Mutating a minibinder against a bacterial SpoU-type methyltransferase

Our starting design was a 79-residue minibinder that sat with two helices against its target, a bacterial tRNA/rRNA methyltransferase SpoU type domain-containing protein. All structures and binding effects here were computed, and none should be taken as a measurement.

Target sequence: MFRRNLNIYIALENIRSLFNIGAVFRTCSFFGFTHVILVGYSGKTKNTKNKTILNKEILKSSLGSEKDLQITFLETANDLVKFCKENGLNLISIEQGLTSIELTEFIELNKSKKKSILGEGKGAVLVFGNEVSGVSDIVLKHSKATLEIPRLGKHNSLNITTACGIVLYELSRI

Starting binder: SAKLRRKERNFRQAKPIMNRIVLRMIERGLKAKGKMSLDENGKVTVSVSVEDPDDPELGQRTADFLVELLKDFVNSLSD

Folding the sequences together gives this model.
């Protein structure tokens, strides 16, 4: 397993599709980004003792890659904001918006290997949001920045697994 | 000096990127402005403003993030 000098956490906020969550786990493992945060109901269920556990349906698409990951469960968007503050991590949203910066421009400006925003000593949480409603207002309000994959055609949405693959590939090139 | 030439190369790369980012925000309907300069001693100056009337705090955070990002890029000592 190859590691990059990037300190990056992948957060999935209220993702509905268990299949896509498992595909994201494979993508994270493939690129060596081993920290995953499940926020809200993403990929979670309760056991008989009412303890939050990973929904086993995810295993159908993660295909064992979940064993490579450090998975953190957080209940709310506010818990994610608190997690970032407590761990010195920059909160960054993957979302389209009026102030969003195109991913490629961000990568170009961060191509030096030792980055104060993404690297050792700081690091970042990249948040992917709900398939319909996107990243929550609480997360957006506390994000240092918003990054987008630009929409160049007519269709208005991109599958989260595809978006994650594009983002992680671009980060691997730093 | 090699450090100054590196900063000059980085500056020439960063300024067009800043201009594209700012122009895109203007095209989206925001009031945005960006200015960068590099003097003979290698001192970089970056000024960005972003006014989002529906979320002024987001506009300010975006501007501050861009200033930090652009200055760090120009001042990078690696590659």
């Amino acid at each position: 397993m190859f590691r990059r000098n990037l300190n990056i956490y992948i957060a999935l906020e209220n993702i509905r599709s268990l299949f896509n969550i498992g595909a994201v786990f494979r993508t994270c493992s493939f690129f060596g980004f081993t920290h995953v945060i499940l926020v809200g109901y993403s990929g979670k269920t309760k056991n008989t003792k009412n303890k939050t556990i990973l929904n086993k349906e995810i295993l159908k698409s993660s295909l064992g890659s979940e064993k490579d990951l450090q998975i953190t469960f957080l209940e709310t968007a506010n818990d994610l904001v608190k997690f970032c503050k407590e761990n010195g991590l920059n909160l960054i949203s993957i979302e389209q918006g009026l102030t969003s910066i195109e991913l490629t421009e961000f990568i170009e400006l961060n191509k030096s290997k030792k980055k104060s925003i993404l690297g050792e000593g700081k690091g970042a949480v990249l948040v992917f949001g709900n398939e319909v409603s996107g990243v929550s207002d609480i997360v957006l309000k506390h994000s240092k920045a918003t990054l987008e994959i630009p929409r160049l055609g007519k269709h208005n949405s991109l599958n989260i697994t595809t978006a994650c693959g594009i983002v992680l590939y671009e980060l691997s090139r730093i | 000096s090699a450090k100054l030439r590196r900063k000059e190369r980085n500056f020439r790369q960063a300024k067009p990127i800043m201009n594209r980012i700012v122009l895109r925000m203007i095209e989206r309907g925001l009031k945005a402005k960006g200015k960068m300069s590099l003097d003979e001693n290698g001192k970089v100056t970056v000024s960005v403003s972003v006014e989002d009337p529906d979320d002024p705090e987001l506009g300010q955070r975006t501007a501050d993030f861009l200033v930090e990002l652009l200055k760090d890029f120009v001042n990078s000592l690696s590659d």

Residues numbered up to 79 in what follows are the binder's, and all higher numbers are the target's. On the binder's first helix, Ile17 and Ile21 rested against target Glu105, while Arg20 and Arg24 formed salt bridges with it. Further along, Arg28 reached the target loop running from Gly97 to Ser100. On the second helix, Phe65 lay among several target side chains, and Leu69, Leu70 and Phe73 gathered around target Leu109. Each trial mutated the best design so far, which I will call the template.

Trial 1. We began with p.Asp52Pro + p.Phe65Leu. Asp52, in a binder loop, had only grazed target Thr99, whereas Phe65 had lain against Ile101, Phe106, Ile117, Lys144 and Ala145. The takeaway was that predicted binding deteriorated sharply, so the starting design remained the template. The variant could not be placed reliably on the target. Leucine may have filled too little of the ring's space, or proline may have distorted the loop, but this trial could not separate the two.

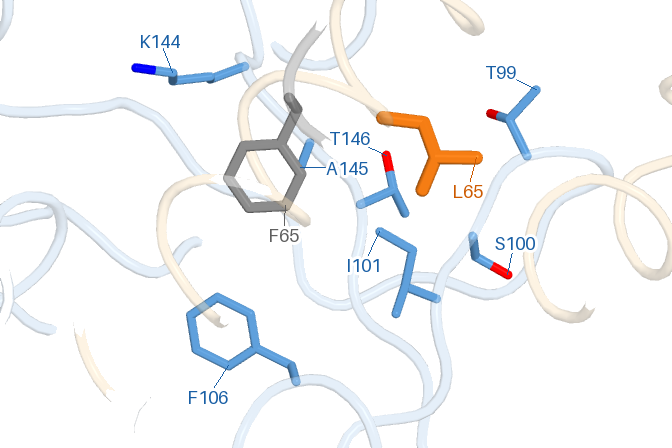
The p.Phe65Leu site, with the variant laid onto the earlier pose, showing the old side chain in gray, the new one in orange and target residues including Ile101, Phe106 and Lys144 in blue. Only one of the repeated predictions is pictured each time, with dashes for its possible hydrogen bonds; some don't hold up in repeat predictions, and the text doesn't count them.

Trial 2. Next came p.Leu69Met, on the second helix, where leucine had touched target Leu109. Predicted affinity was classed as improved, and this variant became the template. Methionine kept Leu109 and also reached Phe106 and Ile117, so its longer, flexible side chain probably fitted this hydrophobic patch better. Nearby, binder Glu68 gained a salt bridge to target Lys122, while Phe65 and Leu66 let go of Ile101.

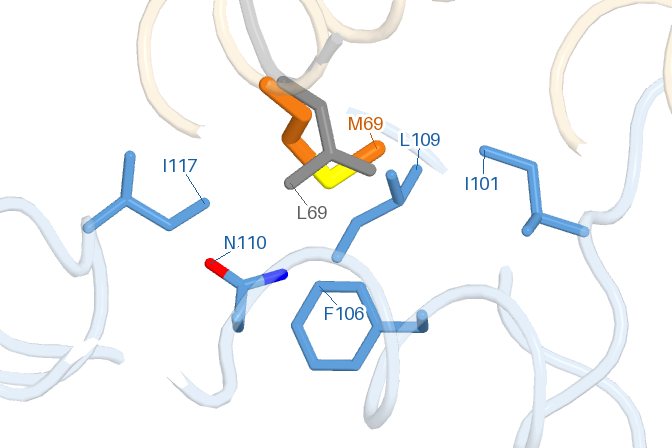
The p.Leu69Met site with target Phe106, Leu109 and Ile117.

Trial 3. On the first helix, p.Met25Tyr replaced a methionine that had rested on target Thr99. Relative to the template, the variant was predicted to bind about the same, and it was not kept. Tyrosine preserved the contact and added a hydrogen bond to the Thr99 backbone. However, hydrogen bonds from binder Arg28 to Ser100 and from binder Ser78 to Ser112 disappeared, which may have cancelled any benefit.

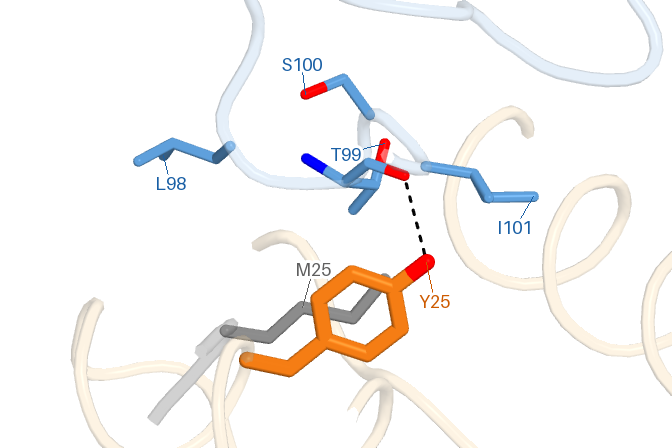
The p.Met25Tyr site beside target Leu98, Thr99 and Ser100.

Trial 4. The mutation p.Gln13Arg altered a first-helix glutamine that had made no lasting contact with the target. Against the template, it likely tied on modelled binding, so glutamine stayed. The arginine formed a salt bridge with target Glu108 but also came close to the positive charge of Lys111. Attraction and repulsion plausibly offset each other.

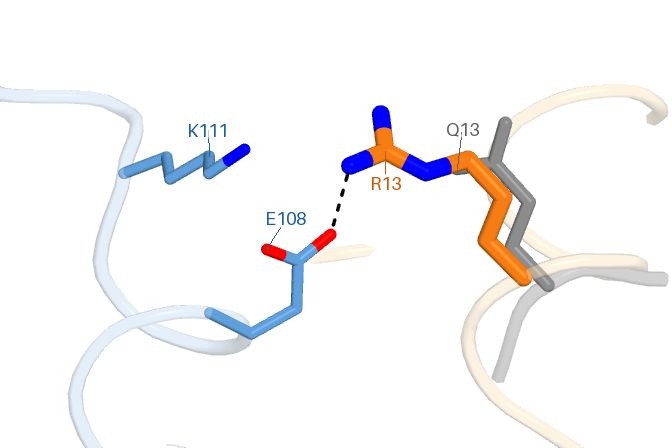
The p.Gln13Arg site with target Glu108 and Lys111.

Trial 5. Then came p.Thr62Lys, at a second-helix threonine that had leaned on target Thr99. When it was tried, predicted binding rose, and Lys62 joined the template. Lysine made hydrogen bonds to Thr99 and Thr146, suggesting that its length brought polar partners within reach. Binder Leu58 also picked up Lys141, and Phe65 picked up Asn90, although Arg28 and Arg61 gave up some hydrogen bonds to the target backbone.

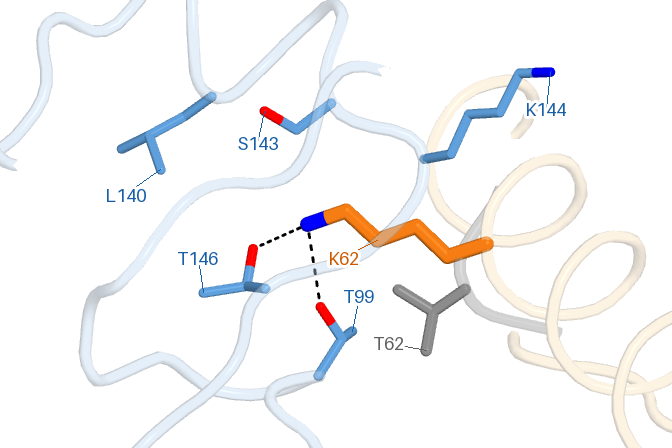
The p.Thr62Lys site with target Thr99, Leu140 and Thr146.

Trial 6. The pair p.Met25Tyr + p.Ser78Asp changed the methionine beside target Thr99 and a serine in the binder's tail that had only brushed Ser112. This variant gave a predicted gain in affinity, and both mutations were carried forward. Tyr25 hydrogen-bonded to the Thr99 backbone, while Asp78 settled against Ser112 and hydrogen-bonded to it and to the Lys113 backbone. Binder Arg28 recovered its backbone bonds to Leu98 and Ser100, and Ser76 met Lys115. An acidic tail plausibly suited this lysine-rich target loop. Still, tyrosine alone had been neutral on a different template, and aspartate was never tried alone, so the credit belonged to the pair.

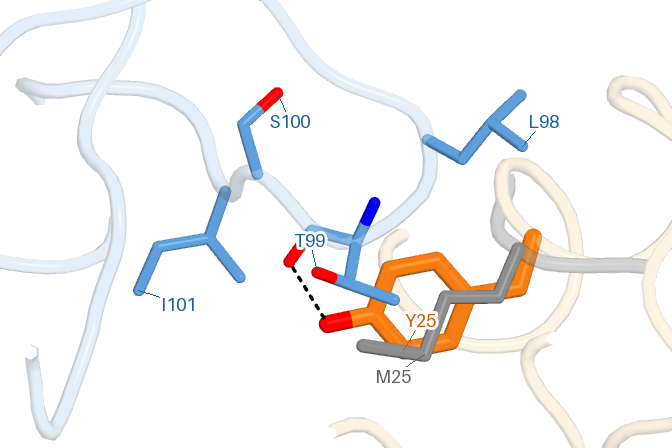
The p.Met25Tyr site in the double mutant, with target Leu98 through Ile101.

Trial 7. With p.Arg28Val we returned to the first helix. The arginine had hydrogen-bonded to the backbone of target Gly97, Leu98 and Ser100, lain against Leu98 and formed a salt bridge with Glu148. The takeaway here was a steep deterioration in predicted binding, and the template kept Arg28. Valine retained only the packing against Leu98. Binder Tyr25 also lost its backbone bond, and Ile21 and Leu30 lost contacts. A short hydrocarbon side chain presumably could not replace a guanidinium group that had both held the loop and paired with an acid.

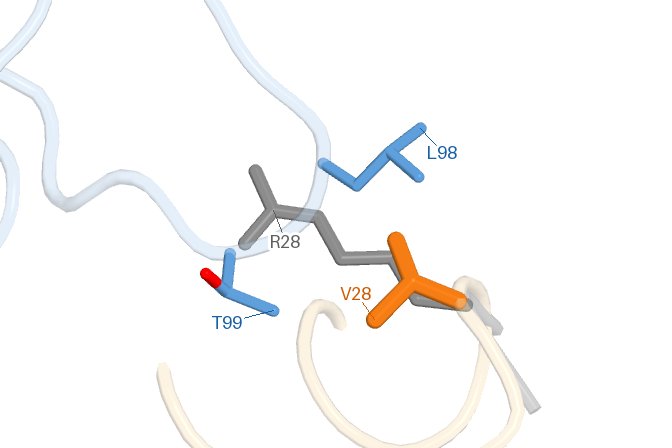
The p.Arg28Val site with target Leu98 and Thr99, the old binder laid onto the new pose.

Trial 8. The pair p.Tyr25Glu + p.Phe73Trp involved both helices. Tyr25 had held target Thr99 through packing and a backbone hydrogen bond, and Phe73 had covered Glu108 and Leu109. Predicted affinity was classed as severely compromised, and neither mutation was kept. No dependable pose emerged. Glutamate may have been unwelcome near the target's acidic residues, or tryptophan may have been too bulky, but the blame could not be assigned.

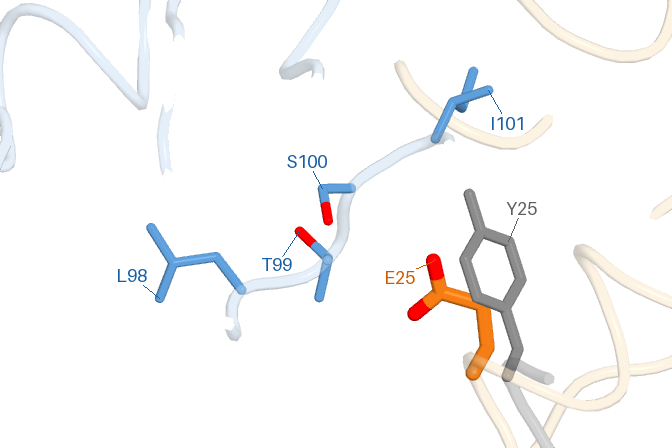
The p.Tyr25Glu site with target Leu98, Thr99 and Ser100.

Trial 9. The mutation p.Phe65Tyr added a hydroxyl to the ring that by now lay against target Ile117, Lys144 and Ala145. Relative to the template, it was expected to bind much the same, and phenylalanine remained. Tyrosine kept only Lys144. Meanwhile, binder Lys62 traded its hydrogen bonds to the threonines for packing on Thr99 and a bond to the Leu140 backbone, and Arg61 settled against Lys141. These adjustments may have made up for the lost packing.

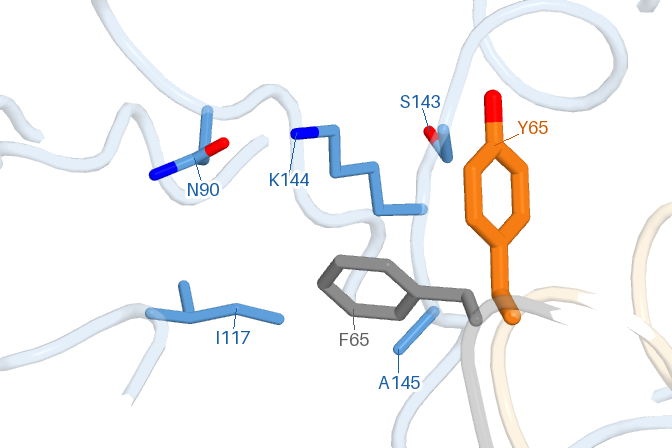
The p.Phe65Tyr site with target Ile117, Lys144 and Ala145.

Trial 10. In the loop after the first helix, p.Leu30Trp replaced a leucine that had touched target Leu98. Against the template, it likely lost on computed binding, and it was set aside. Tryptophan found no stable contact, while binder Tyr25 lost its bond to Thr99 and Arg28 lost both its Gly97 bond and its Leu98 packing. The large ring probably fitted poorly and unsettled its neighbors.

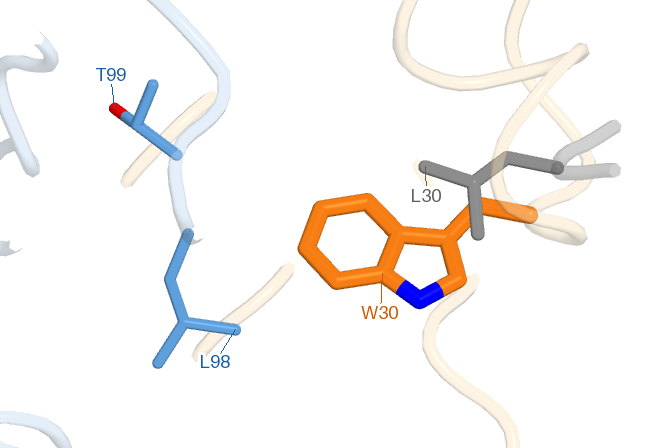
The p.Leu30Trp site with target Leu98 and Thr99.

Trial 11. Next was p.Arg24Tyr + p.Gly59Asn. Arg24 had formed salt bridges with target Glu102 and Glu105, while Gly59, on the second helix, had no regular target partner. With this pair, predicted binding dropped a long way, and the template stood. The variant had no trustworthy pose to inspect. Removing a positive charge beside the glutamates was one plausible cause, though a side chain in place of glycine could also have strained the binder.

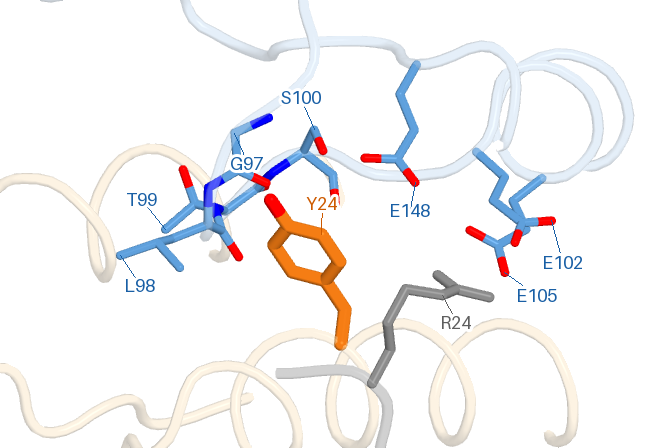
The p.Arg24Tyr site with target Glu102 and Glu105, the variant laid onto the earlier pose.

Trial 12. The mutation p.Leu66Phe enlarged a second-helix residue that had scarcely reached target Leu109. The variant gave a predicted loss of affinity and was dropped. Phenylalanine did pack against Leu109, and binder Arg20 gained a salt bridge to Glu105, but Lys62 lost its hydrogen bond to Thr99. That bond had also vanished without a net penalty in trial 9, so the contacts did not fully explain this result.

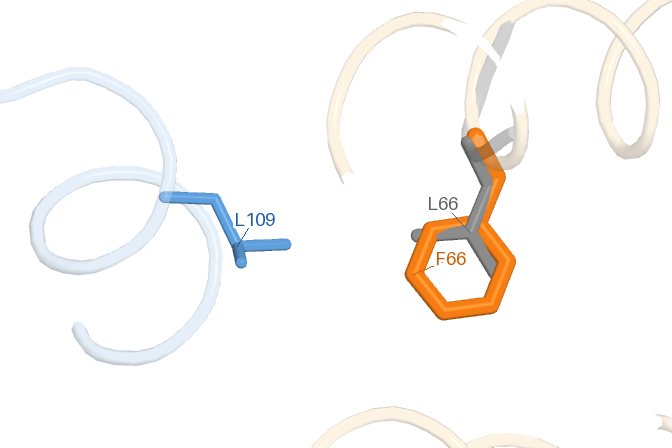
The p.Leu66Phe site with target Leu109.

Trial 13. On the first helix, p.Ile17Asn replaced an isoleucine nestled against target Glu105, Glu108 and Leu109. The takeaway was that modelled binding deteriorated, so isoleucine stayed. Asparagine still touched Glu105 and Leu109, and it made hydrogen bonds to Glu108 and the Glu105 backbone. Why did those not help? Polar groups give up bonds to water when they enter an interface, and the new bonds probably failed to repay both that cost and the loss of hydrophobic surface.

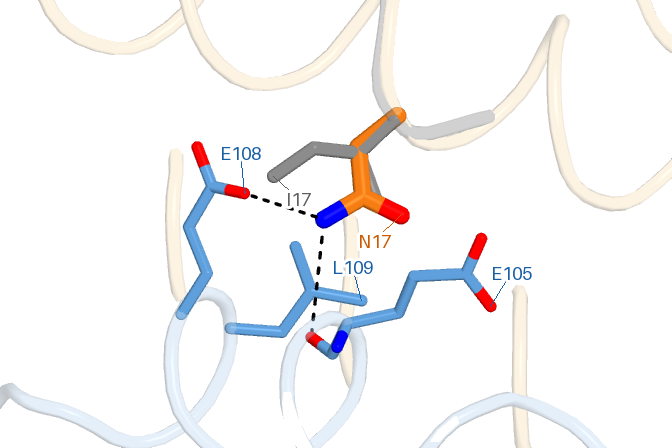
The p.Ile17Asn site with target Glu105, Glu108 and Leu109.

Trial 14. With p.Phe65Glu, an acid replaced the ring that had rested on target Ile117, Lys144 and Ala145. Predicted affinity was classed as heavily compromised, and the template was unchanged. Glutamate lay against Lys144 and formed a salt bridge with it, but left Ile117 and Ala145, while binder Met69 lost Leu109. Tyrosine had also left Ile117 and Ala145 at little cost, so the likelier trouble was putting a charge in place of an aromatic ring at a partly hydrophobic site.

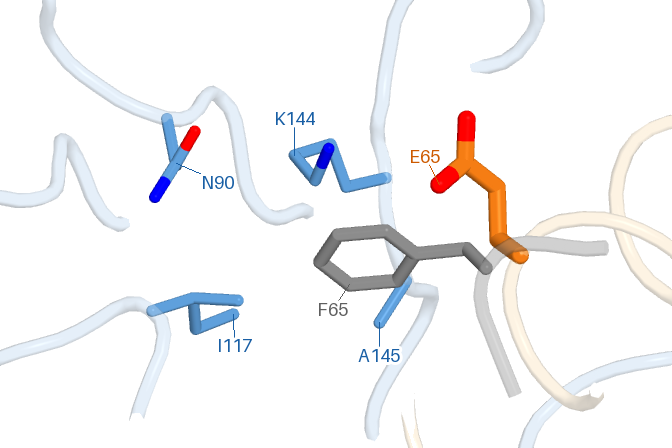
The p.Phe65Glu site with target Asn90, Ile117, Lys144 and Ala145.

Trial 15. In the tail, p.Asp78Glu lengthened the acid that had hydrogen-bonded to target Ser112 and the Lys113 backbone. Relative to the template, predicted binding was about the same, and aspartate was retained. Glutamate preserved those contacts and also bonded to the Lys114 backbone. The loop seemed to accept either acid, with the added bond perhaps offset by the cost of ordering a longer side chain.

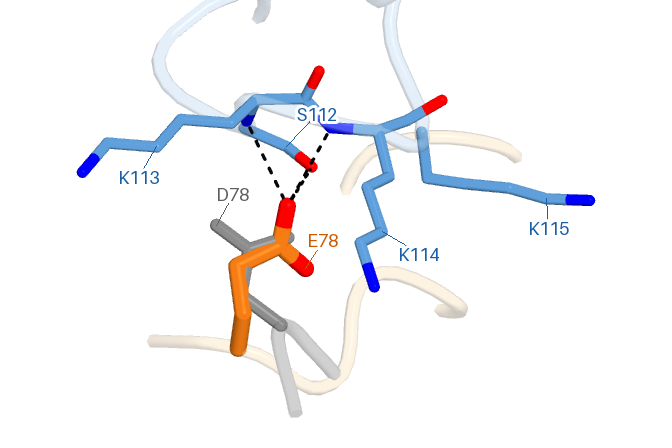
The p.Asp78Glu site with target Ser112 through Lys115.

Trial 16. The mutation p.Asp72Leu replaced a second-helix aspartate that had lain against target Lys115. Against the template, it likely tied on predicted binding, and it was not adopted. Leucine touched Lys115 and Ser116, and binder Phe73 gained contact with Lys111. Since acid and hydrocarbon fared alike, this position probably made few chemical demands.

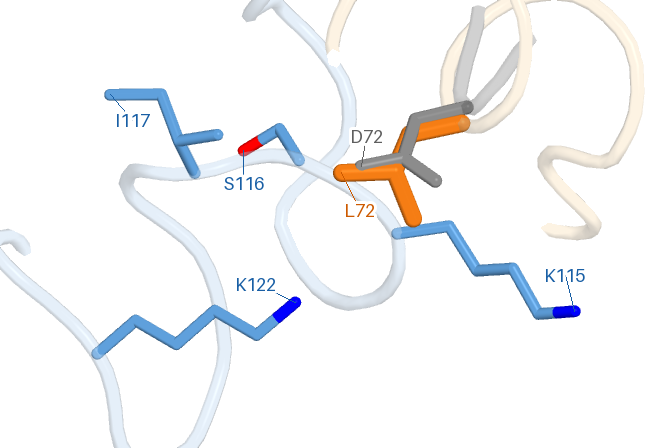
The p.Asp72Leu site with target Lys115, Ser116 and Ile117.

Trial 17. The mutation p.Arg24Ala trimmed the arginine that had rested on target Glu102 and paired with both Glu102 and Glu105. When it was tried, computed binding fell, and Arg24 stayed. Alanine made no sustained target contact. Binder Arg20 took up a salt bridge with Glu105, but apparently could not compensate, which suggested that this acidic patch favored a long, positive side chain at position 24.

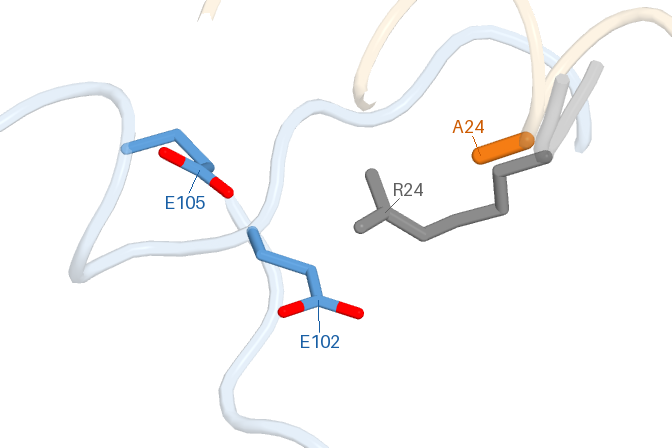
The p.Arg24Ala site with target Glu102 and Glu105.

The best design overall was the template from trial 6, carrying p.Met25Tyr + p.Thr62Lys + p.Leu69Met + p.Ser78Asp. It was predicted to bind far better than the starting design, and its interface was modelled with confidence.

Final binder: SAKLRRKERNFRQAKPIMNRIVLRYIERGLKAKGKMSLDENGKVTVSVSVEDPDDPELGQRKADFLVEMLKDFVNSLDD

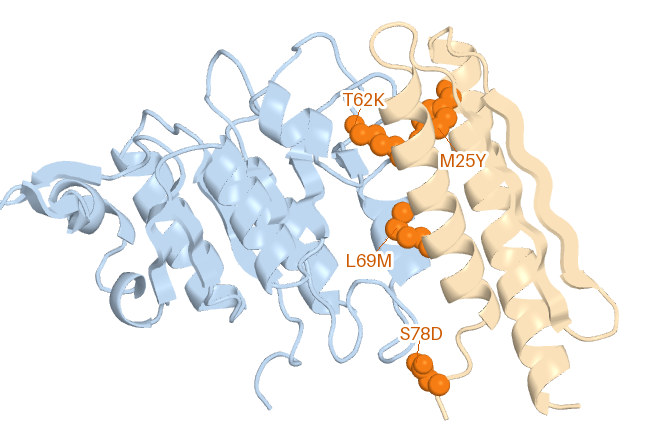
The whole final complex, with the target in pale blue, the binder in pale orange and the side chains that differ from the start as orange spheres.

So what did this target want from a binder? On the first helix, the predictions favored arginine at 28, holding the backbone of the target's Gly97 to Ser100 loop and pairing with Glu148, arginine at 24 facing Glu102 and Glu105, and hydrophobic isoleucine at 17. On the second, they favored a far-reaching lysine at 62, an aromatic ring at 65, and flexible methionine at 69 against target Phe106 and Leu109. Tyrosine at 25 and aspartate at 78 were favored together, with glutamate serving about as well at 78, while the changes at 13 and 72 made little difference. The predictions argued against stripping away either key arginine, putting bulky rings in place of binder Leu30 or Leu66, and trading the hydrophobic side chain at 17 for an amide or the ring at 65 for an acid, even when that bought a new hydrogen bond or salt bridge.